# Editing a minibinder against secondary thiamine-phosphate synthase enzyme

The target is secondary thiamine-phosphate synthase enzyme.

Target sequence: MIFKQKEITVKAPKRGFFVITDEILSSIDISDINVGMMNLFLKHTSASLTINENVSPDVRVDMENISNNLIPDGYIYEHSLEGKDDMPAHFKSSMFGVSLNIPITNGRLNLGTWQGIYLNEHRDYPTGRNIVITVYGQ

Starting binder sequence: MSKRERVRALYERLQELLKRLGKRGEPYRRKFKGVYEEIMRDGATPRTLDLIIRYSEELFDIAYKIDKALYREQKRVLFELVDVLEE

Here is the predicted structure of the unmutated complex.
């Protein structure tokens, strides 16, 4: 049984939904795992991880616009001292989630052809986001 | 139509859509031609599917900025092409 773990920092260029599959795969070697799992854990409360279309800029634009319509910056929140984007970011972090489990098969992530790993930056001013990558299998 | 004939038809449609992107489409006409020839010779493999995904990502970032209607047509054709290849 093989176990590996690494923590990386990824910074989105702006608020939005961004494909980070290549950043994840370049950070850790999974080629020696025939059947296993990759767990990703985002150590933050104002960003999230999802799986969605890897090649579609319009999908990523729509994800941001839809999420802003559902959880608007302009609503008056009890948690308001850290900017109008802060409570919406907290909600989106919990709503979309901060962890992913992705199967590994024959040394590759067993994703559908059009699936990519997203880092979703929900704050107006992006910061580096820490992701723990744990892979295991045989 | 056979799988091979469907793949060819989708590839030919893609080439026409890439011509409509003008100079910005020329590198992708060559890239997709190379991948298509490899697929028709050897069948689709993880390597050739990875190349399709990579070239699609690059192409769509360009096309989406230039002509959204053309982007949508290119995406529809490429998604269908991969669906057929994965049958």
């Amino acid at each position: 049984m093989i176990f590996k773990q690494k923590e990386i920092t990824v910074k989105a260029p702006k608020r939005g939904f961004f494909v980070i599959t290549d950043e994840i795969l370049s950070s850790i070697d999974i080629s020696d795992i025939n059947v296993g799992m990759m767990n990703l854990f985002l150590k933050h409360t104002s960003a999230s991880l999802t799986i969605n279309e890897n090649v579609s800029p319009d999908v990523r634009v729509d994800m941001e616009n839809i999420s802003n319509n559902l959880i608007p910056d302009g609503y008056i929140y009890e948690h308001s001292l850290e900017g109008k984007d802060d409570m919406p970011a907290h909600f989106k972090s919990s709503m979309f989630g901060v962890s992913l489990n992705i199967p590994i098969t024959n040394g590759r992530l067993n994703l559908g052809t059009w699936q990519g790993i997203y880092l979703n930056e929900h704050r107006d001013y992006p910061t580096g986001r820490n992701i723990v990558i744990t892979v295991y299998g045989q | 139509m056979s799988k091979r004939e469907r793949v060819r038809a989708l590839y030919e449609r893609l080439q026409e859509l890439l011509k409509r992107l003008g100079k910005r489409g020329e590198p992708y006409r060559r890239k997709f031609k190379g991948v298509y020839e490899e697929i028709m010779r050897d069948g689709a493999t993880p390597r050739t599917l990875d190349l399709i995904i990579r070239y699609s990502e690059e192409l769509f970032d360009i096309a989406y900025k230039i002509d959204k209607a053309l982007y949508r047509e290119q995406k529809r054709v490429l998604f269908e092409l991969v669906d057929v290849l994965e049958e």

All structures and effects on binding described here come from computation, not from measurement.

## Around the target's Glu53 and Asp58

What happens with Tyr71Gln, at a binder tyrosine that rests against target Pro57 and Asp58 and hydrogen-bonds to the latter? The edit is expected to reduce affinity relative to the reference, the best design so far, which for now is the starting binder. Glutamine only grazes Asp58, probably lacking the reach and flat surface of the ring.

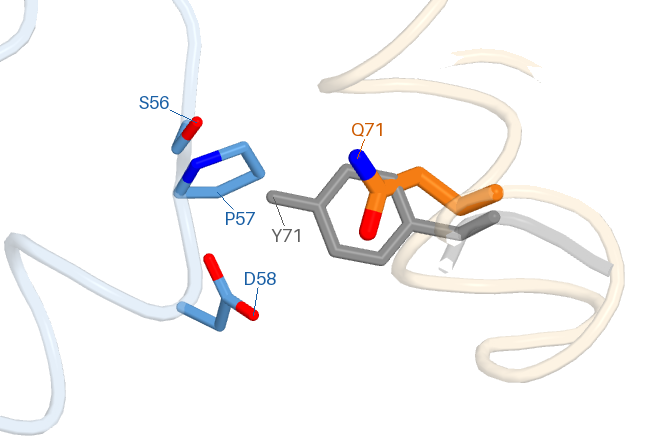
Tyr71Gln beside target Ser56, Pro57 and Asp58, with the old side chain gray, the new one orange and target residues blue. Only one of the repeated predictions is pictured each time, with dashes for its possible hydrogen bonds; the text counts only contacts that most of the models share.

Binder Lys75 forms salt bridges with target Glu53 and Asp58 and a hydrogen bond to target Ser56, so how does Lys75Tyr fare? It is predicted to be strongly deleterious. Tyrosine merely brushes Glu53 and Ser56, and this acidic patch likely misses its positive partner.

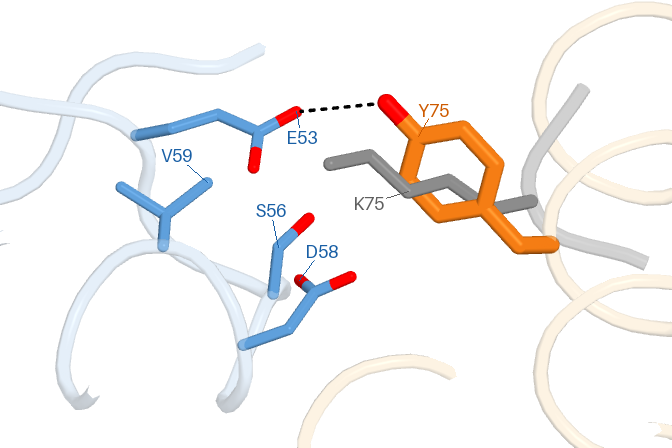
Lys75Tyr with target Glu53, Ser56, Asp58 and Val59.

What does Phe79Leu do, given that the binder's ring lies against target Glu53, Val55 and Trp114? The variant underperforms in silico. Leucine retains only Trp114, and binder Lys75 loses its salt bridge to Glu53. The smaller side chain seems unable to span the site.

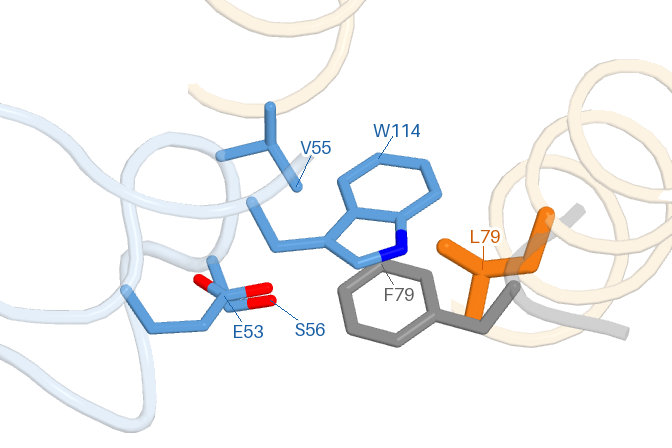
Phe79Leu among target Glu53, Val55, Ser56 and Trp114.

How about Tyr64Glu, at a binder ring that covers target Pro57 and Asp58? Affinity is expected to fall. Glutamate keeps only Pro57, and the salt bridge from binder Asp61 to target Arg60 disappears. Less packing surface and a negative charge near Asp58 may both contribute.

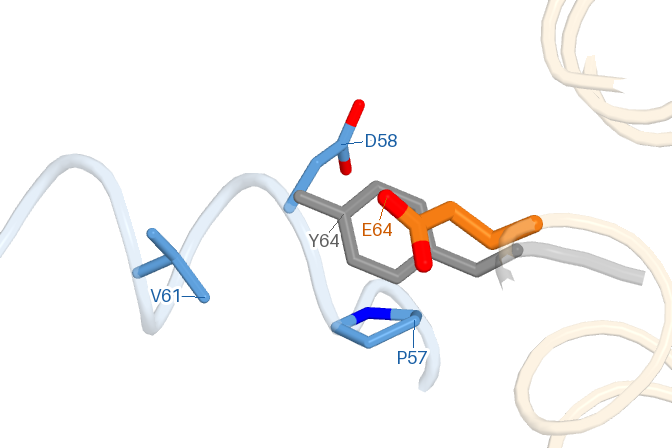
Tyr64Glu near target Pro57, Asp58 and Val61.

## From the target's Trp114 to its Arg60

Binder Ile52 only skims target Trp114, so what follows from Ile52Tyr? The edit is predicted to be deleterious. Tyrosine makes no lasting target contact, and binder Val82 loses target Thr113. The bulkier ring might shift the binder's helices, though the contacts do not settle the cause.

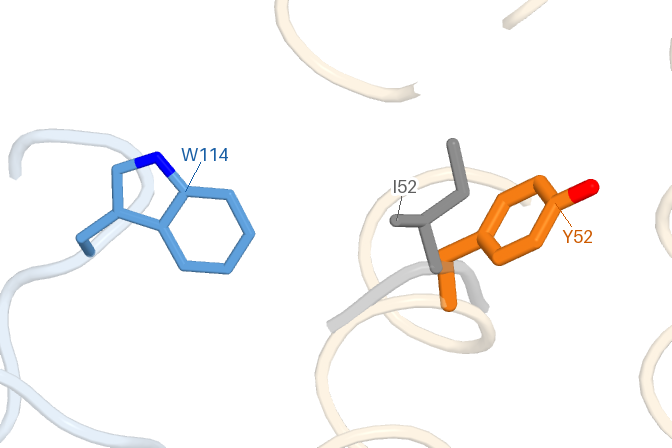
Ile52Tyr with target Trp114.

What if Tyr64Ser replaces the binder ring on target Pro57 and Asp58, while Lys75Ile replaces the lysine linked to target Glu53, Ser56 and Asp58? The pair underperforms by a wide margin in silico. The binder cannot be placed reliably on the target, so its new contacts are unknown. Losing the ring and the charge together is a plausible cause.

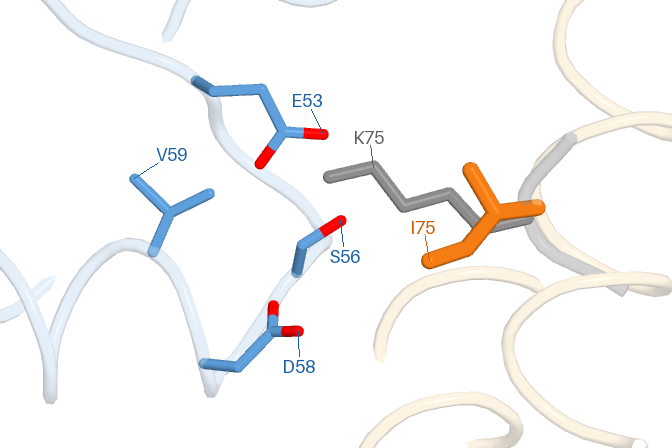
Lys75Ile with target Glu53, Ser56, Asp58 and Val59.

How do Glu57Lys and Tyr71Lys fare together, when binder Glu57 touches target Val55 and binder Tyr71 engages target Pro57 and Asp58? They are expected to reduce affinity. Lys57 still meets Val55, and Lys71 forms a salt bridge with Asp58 and a hydrogen bond to target Ser56, but binder Asp61 loses target Arg60. The new polar links may not repay the lost ring packing, although the edits cannot be judged separately.

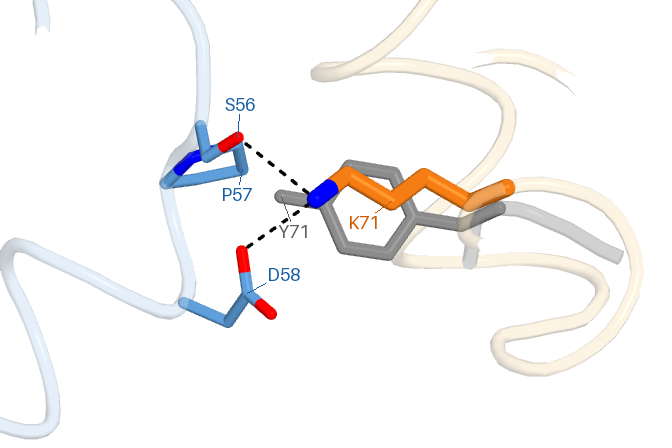
Tyr71Lys beside target Ser56, Pro57 and Asp58.

With the starting binder still the reference, what comes of Asp61Glu, at the residue that forms a salt bridge with target Arg60? It is predicted to be beneficial, and the variant becomes the reference. Glutamate makes the same bridge, so no new contact explains the gain. Its extra methylene may let the charges meet with less strain.

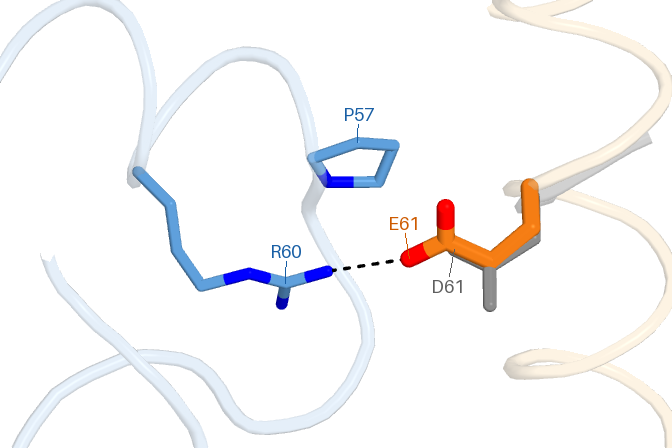
Asp61Glu near target Pro57 and Arg60.

## The packing surfaces of target Val55, Pro57 and Trp114

What does Phe79Trp bring to the binder position that meets target Glu53, Val55 and Trp114? A large drop in affinity is expected. Tryptophan keeps Glu53 and Trp114 but loses Val55, and binder Glu57 comes close to the like-charged target Asp22. Since leucine also underperforms here, the site appears to select for shape as well as hydrophobicity.

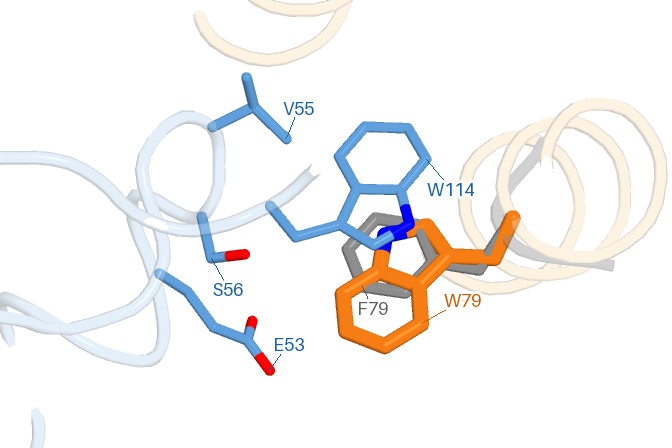
Phe79Trp among target Glu53, Val55, Ser56 and Trp114.

Binder Glu57 lies on target Val55, and binder Tyr64 on target Pro57 and Asp58, so what is the effect of Glu57Met with Tyr64Leu? The combination underperforms in silico. Both new residues keep those partners, and methionine adds target Val19, but binder Lys75 and Phe79 let go of target Glu53. That loss elsewhere may outweigh the added hydrophobic contact.

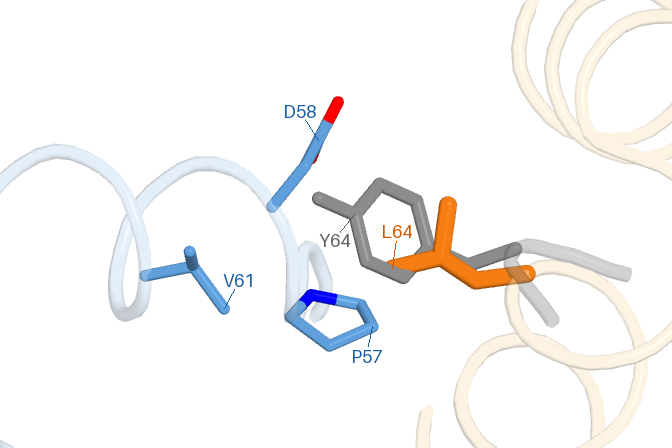
Tyr64Leu near target Pro57, Asp58 and Val61.

What about Val82Ile, where the binder's valine sits against target Thr113 and Trp114? This edit is predicted to be deleterious. Isoleucine touches the same residues, and binder Arg54 even gains a salt bridge with target Asp22. The contacts leave the result unexplained, though crowding by the extra carbon is possible.

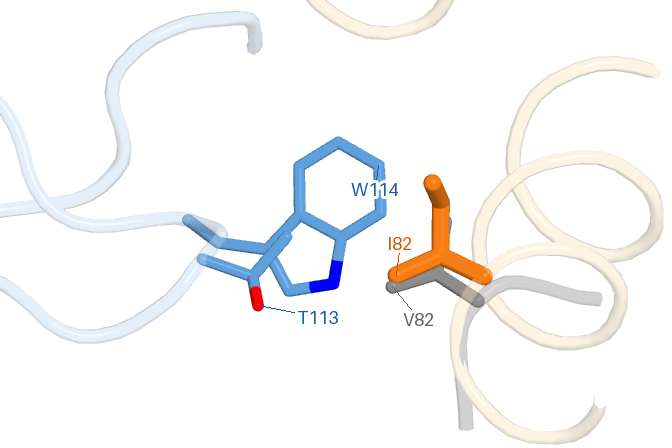
Val82Ile beside target Thr113 and Trp114.

How does the binder respond to Phe79Gln, at the ring on target Glu53, Val55 and Trp114, together with Glu86Asp, at the acid hydrogen-bonded to target Thr113? Predicted affinity falls sharply. Asp86 keeps its bond, while Gln79 hydrogen-bonds to Glu53 and touches Trp114. However, Val55 loses contact with binder positions 57 and 79, and Thr113 with binder Ile53 and Val82, which suggests that weakened packing is the cost.

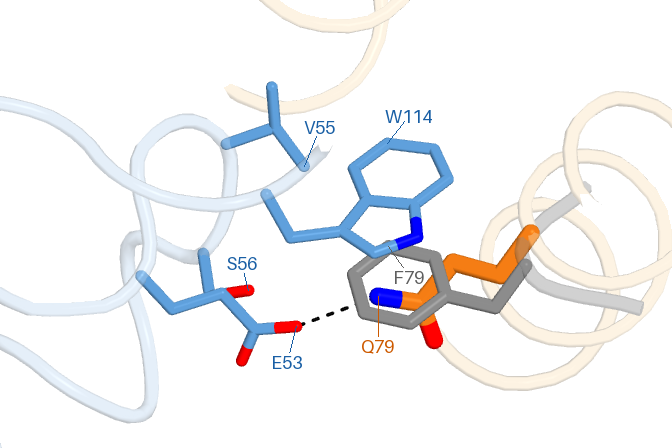
Phe79Gln among target Glu53, Val55, Ser56 and Trp114.

## The target's short helix and neighboring Glu53

What happens when Glu61Asp alters the binder's salt-bridge partner for target Arg60, and Glu73Gln alters a binder residue with no stable target contact? The pair is expected to reduce affinity. Asp61 still forms the bridge, and Gln73 stays out of contact. The result agrees with the earlier trial of position 61 alone, although a contribution from Gln73 cannot be excluded.

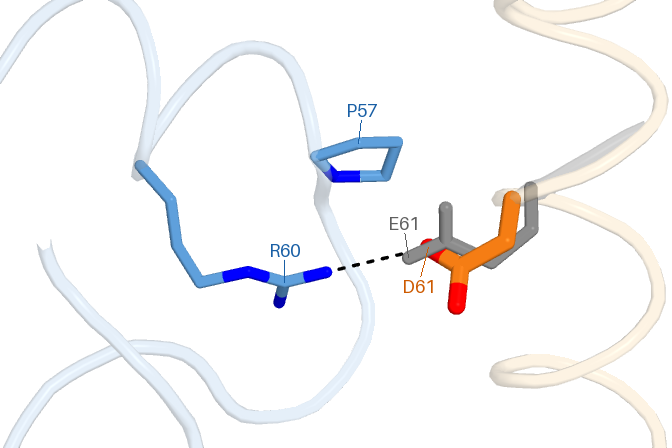
Glu61Asp near target Pro57 and Arg60.

Binder Ile52 hardly reaches target Trp114, while binder Tyr64 covers target Pro57 and Asp58, so how does Ile52Met with Tyr64Lys perform? It is predicted to be highly deleterious. No dependable bound arrangement emerges, so there is no evidence that lysine pairs with Asp58. The outcome fits a preference for tyrosine at 64, but methionine may share the blame.

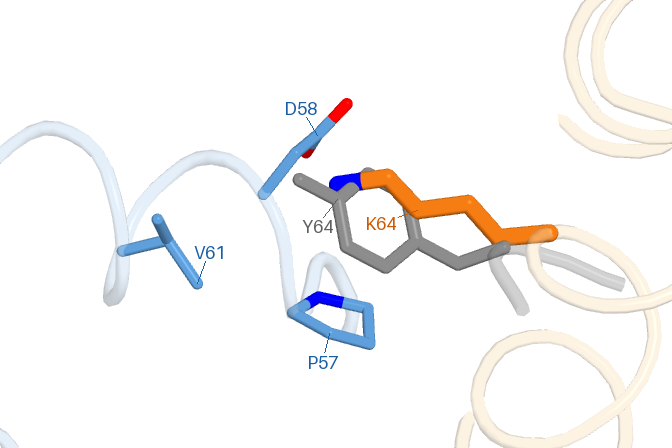
Tyr64Lys with target Pro57, Asp58 and Val61.

What if Lys75Gln removes the binder's charge facing target Glu53, Ser56 and Asp58, while Phe79Arg puts one in place of the ring on target Glu53, Val55 and Trp114? The variant greatly underperforms in silico. Gln75 hydrogen-bonds to Ser56 and the Val55 backbone, and Arg79 forms a salt bridge with Glu53, bonds to Ser56 and leans on Trp114. These links apparently cannot replace the lost bridge to Asp58 and packing on Val55, perhaps because polar groups must shed water to enter an interface.

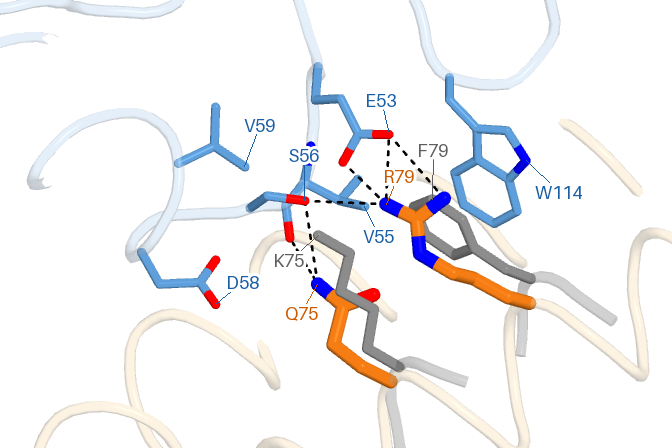
Phe79Arg and Lys75Gln among target Glu53, Val55, Ser56, Asp58, Val59 and Trp114.

## Along the binder's third helix

Binder Pro46 lightly brushes target Arg108, and binder Glu57 rests on target Val55, so what comes of Pro46Asn with Glu57Asp? Together they are expected to enhance affinity, and both join Asp61Glu in the reference. Asn46 settles against Arg108, while Asp57 keeps Val55. Closer contact with the arginine may help, as may a shorter acid that stays clear of target Asp22, but neither edit is tested alone.

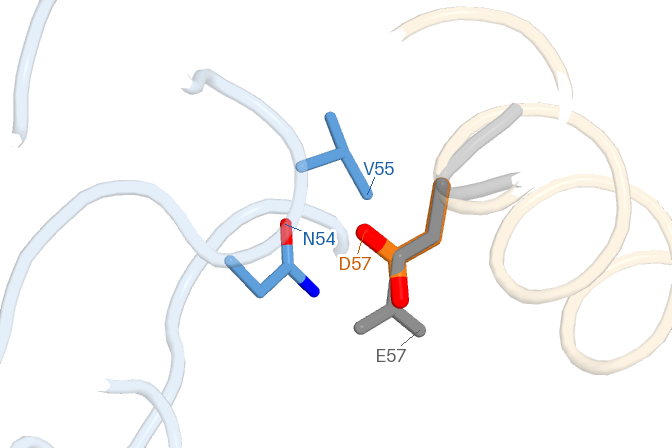
Glu57Asp beside target Asn54 and Val55.

What do Ile53Glu and Leu78Gln do, where binder Ile53 lies against target Thr113 and binder Leu78 just grazes target Trp114? They are predicted to be severely deleterious. The binder's new Glu53 leaves Thr113 to touch and hydrogen-bond with target Asn54. Gln78 still only grazes Trp114, which binder Ser56 now contacts. Polar side chains probably suit this partly hydrophobic region poorly, and may also disturb the binder's own packing.

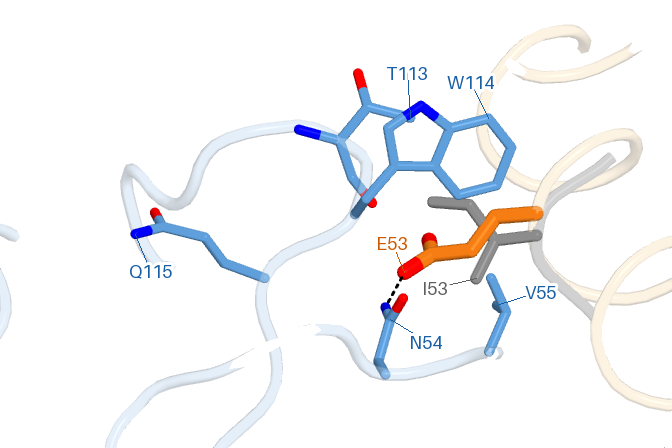
Ile53Glu with target Asn54, Val55, Thr113, Trp114 and Gln115.

And Ile53Val, at that same binder isoleucine on target Thr113? It outperforms the reference in silico and is carried forward. Valine meets both Thr113 and target Trp114, and binder Ser56 also comes to rest on Trp114. A smaller side chain that remains hydrophobic may let the helix sit closer.

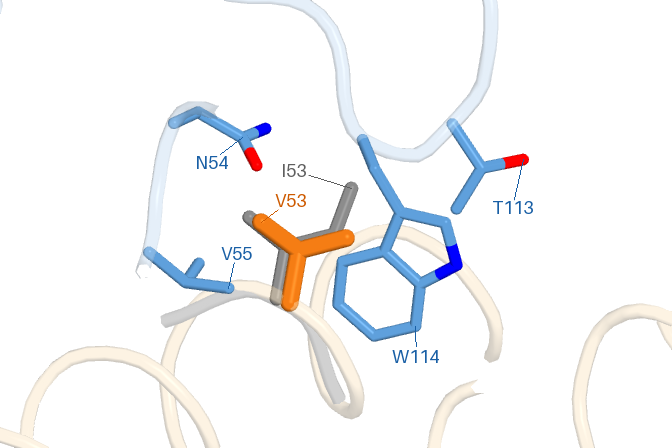
Ile53Val with target Asn54, Val55, Thr113 and Trp114.

How does Tyr64Asn, at the binder ring over target Pro57 and Asp58, combine with Glu86His, at the binder's hydrogen bond to target Thr113? A steep loss of affinity is expected. Asn64 retains only Pro57, His86 scarcely reaches Thr113, and binder Lys75 loses its salt bridge with Asp58. Losses at separate parts of the interface probably add up.

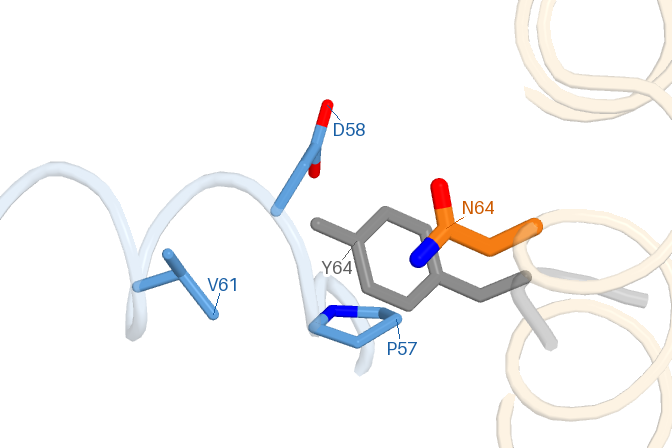
Tyr64Asn near target Pro57, Asp58 and Val61.

## The whole interface

The best design overall carries Pro46Asn, Ile53Val, Glu57Asp and Asp61Glu. It far outperforms the starting binder in silico, and its interface is predicted with confidence.

Final binder sequence: MSKRERVRALYERLQELLKRLGKRGEPYRRKFKGVYEEIMRDGATNRTLDLIVRYSDELFEIAYKIDKALYREQKRVLFELVDVLEE

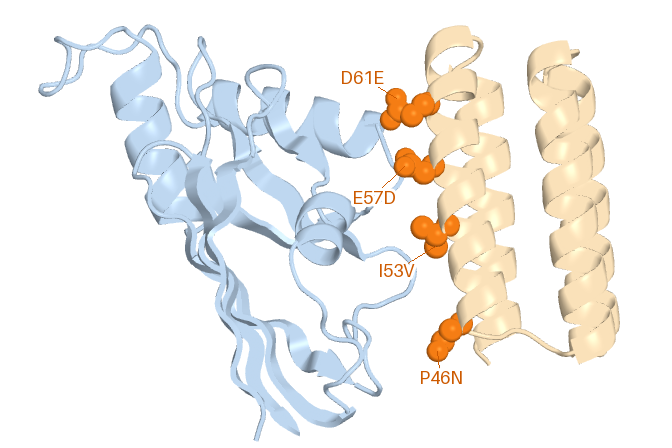
The final complex, with the target pale blue, the binder pale orange and the side chains that differ from the start as orange spheres.

The predictions favor a binder with lysine at 75, between target Glu53 and Asp58, tyrosines at 64 and 71 over target Pro57 and Asp58, and phenylalanine at 79 spanning target Glu53, Val55 and Trp114. Against target Thr113 and Trp114, they favor compact valines at binder positions 53 and 82.

Around these, glutamate is preferred to aspartate at binder position 61, facing target Arg60, and binder Asn46 and Asp57 are favored as a pair. The modelled interface also keeps binder Asp50 on target Arg108, binder Phe60 on target Val55 and binder Glu86 on target Thr113, though no trial isolates their value.

The predictions argue against removing the binder's charge at 75, trading its interface rings for polar side chains, or adding bulk at 52, 79 or 82. On this target, new hydrogen bonds and salt bridges appear to be poor substitutes for well-fitted packing.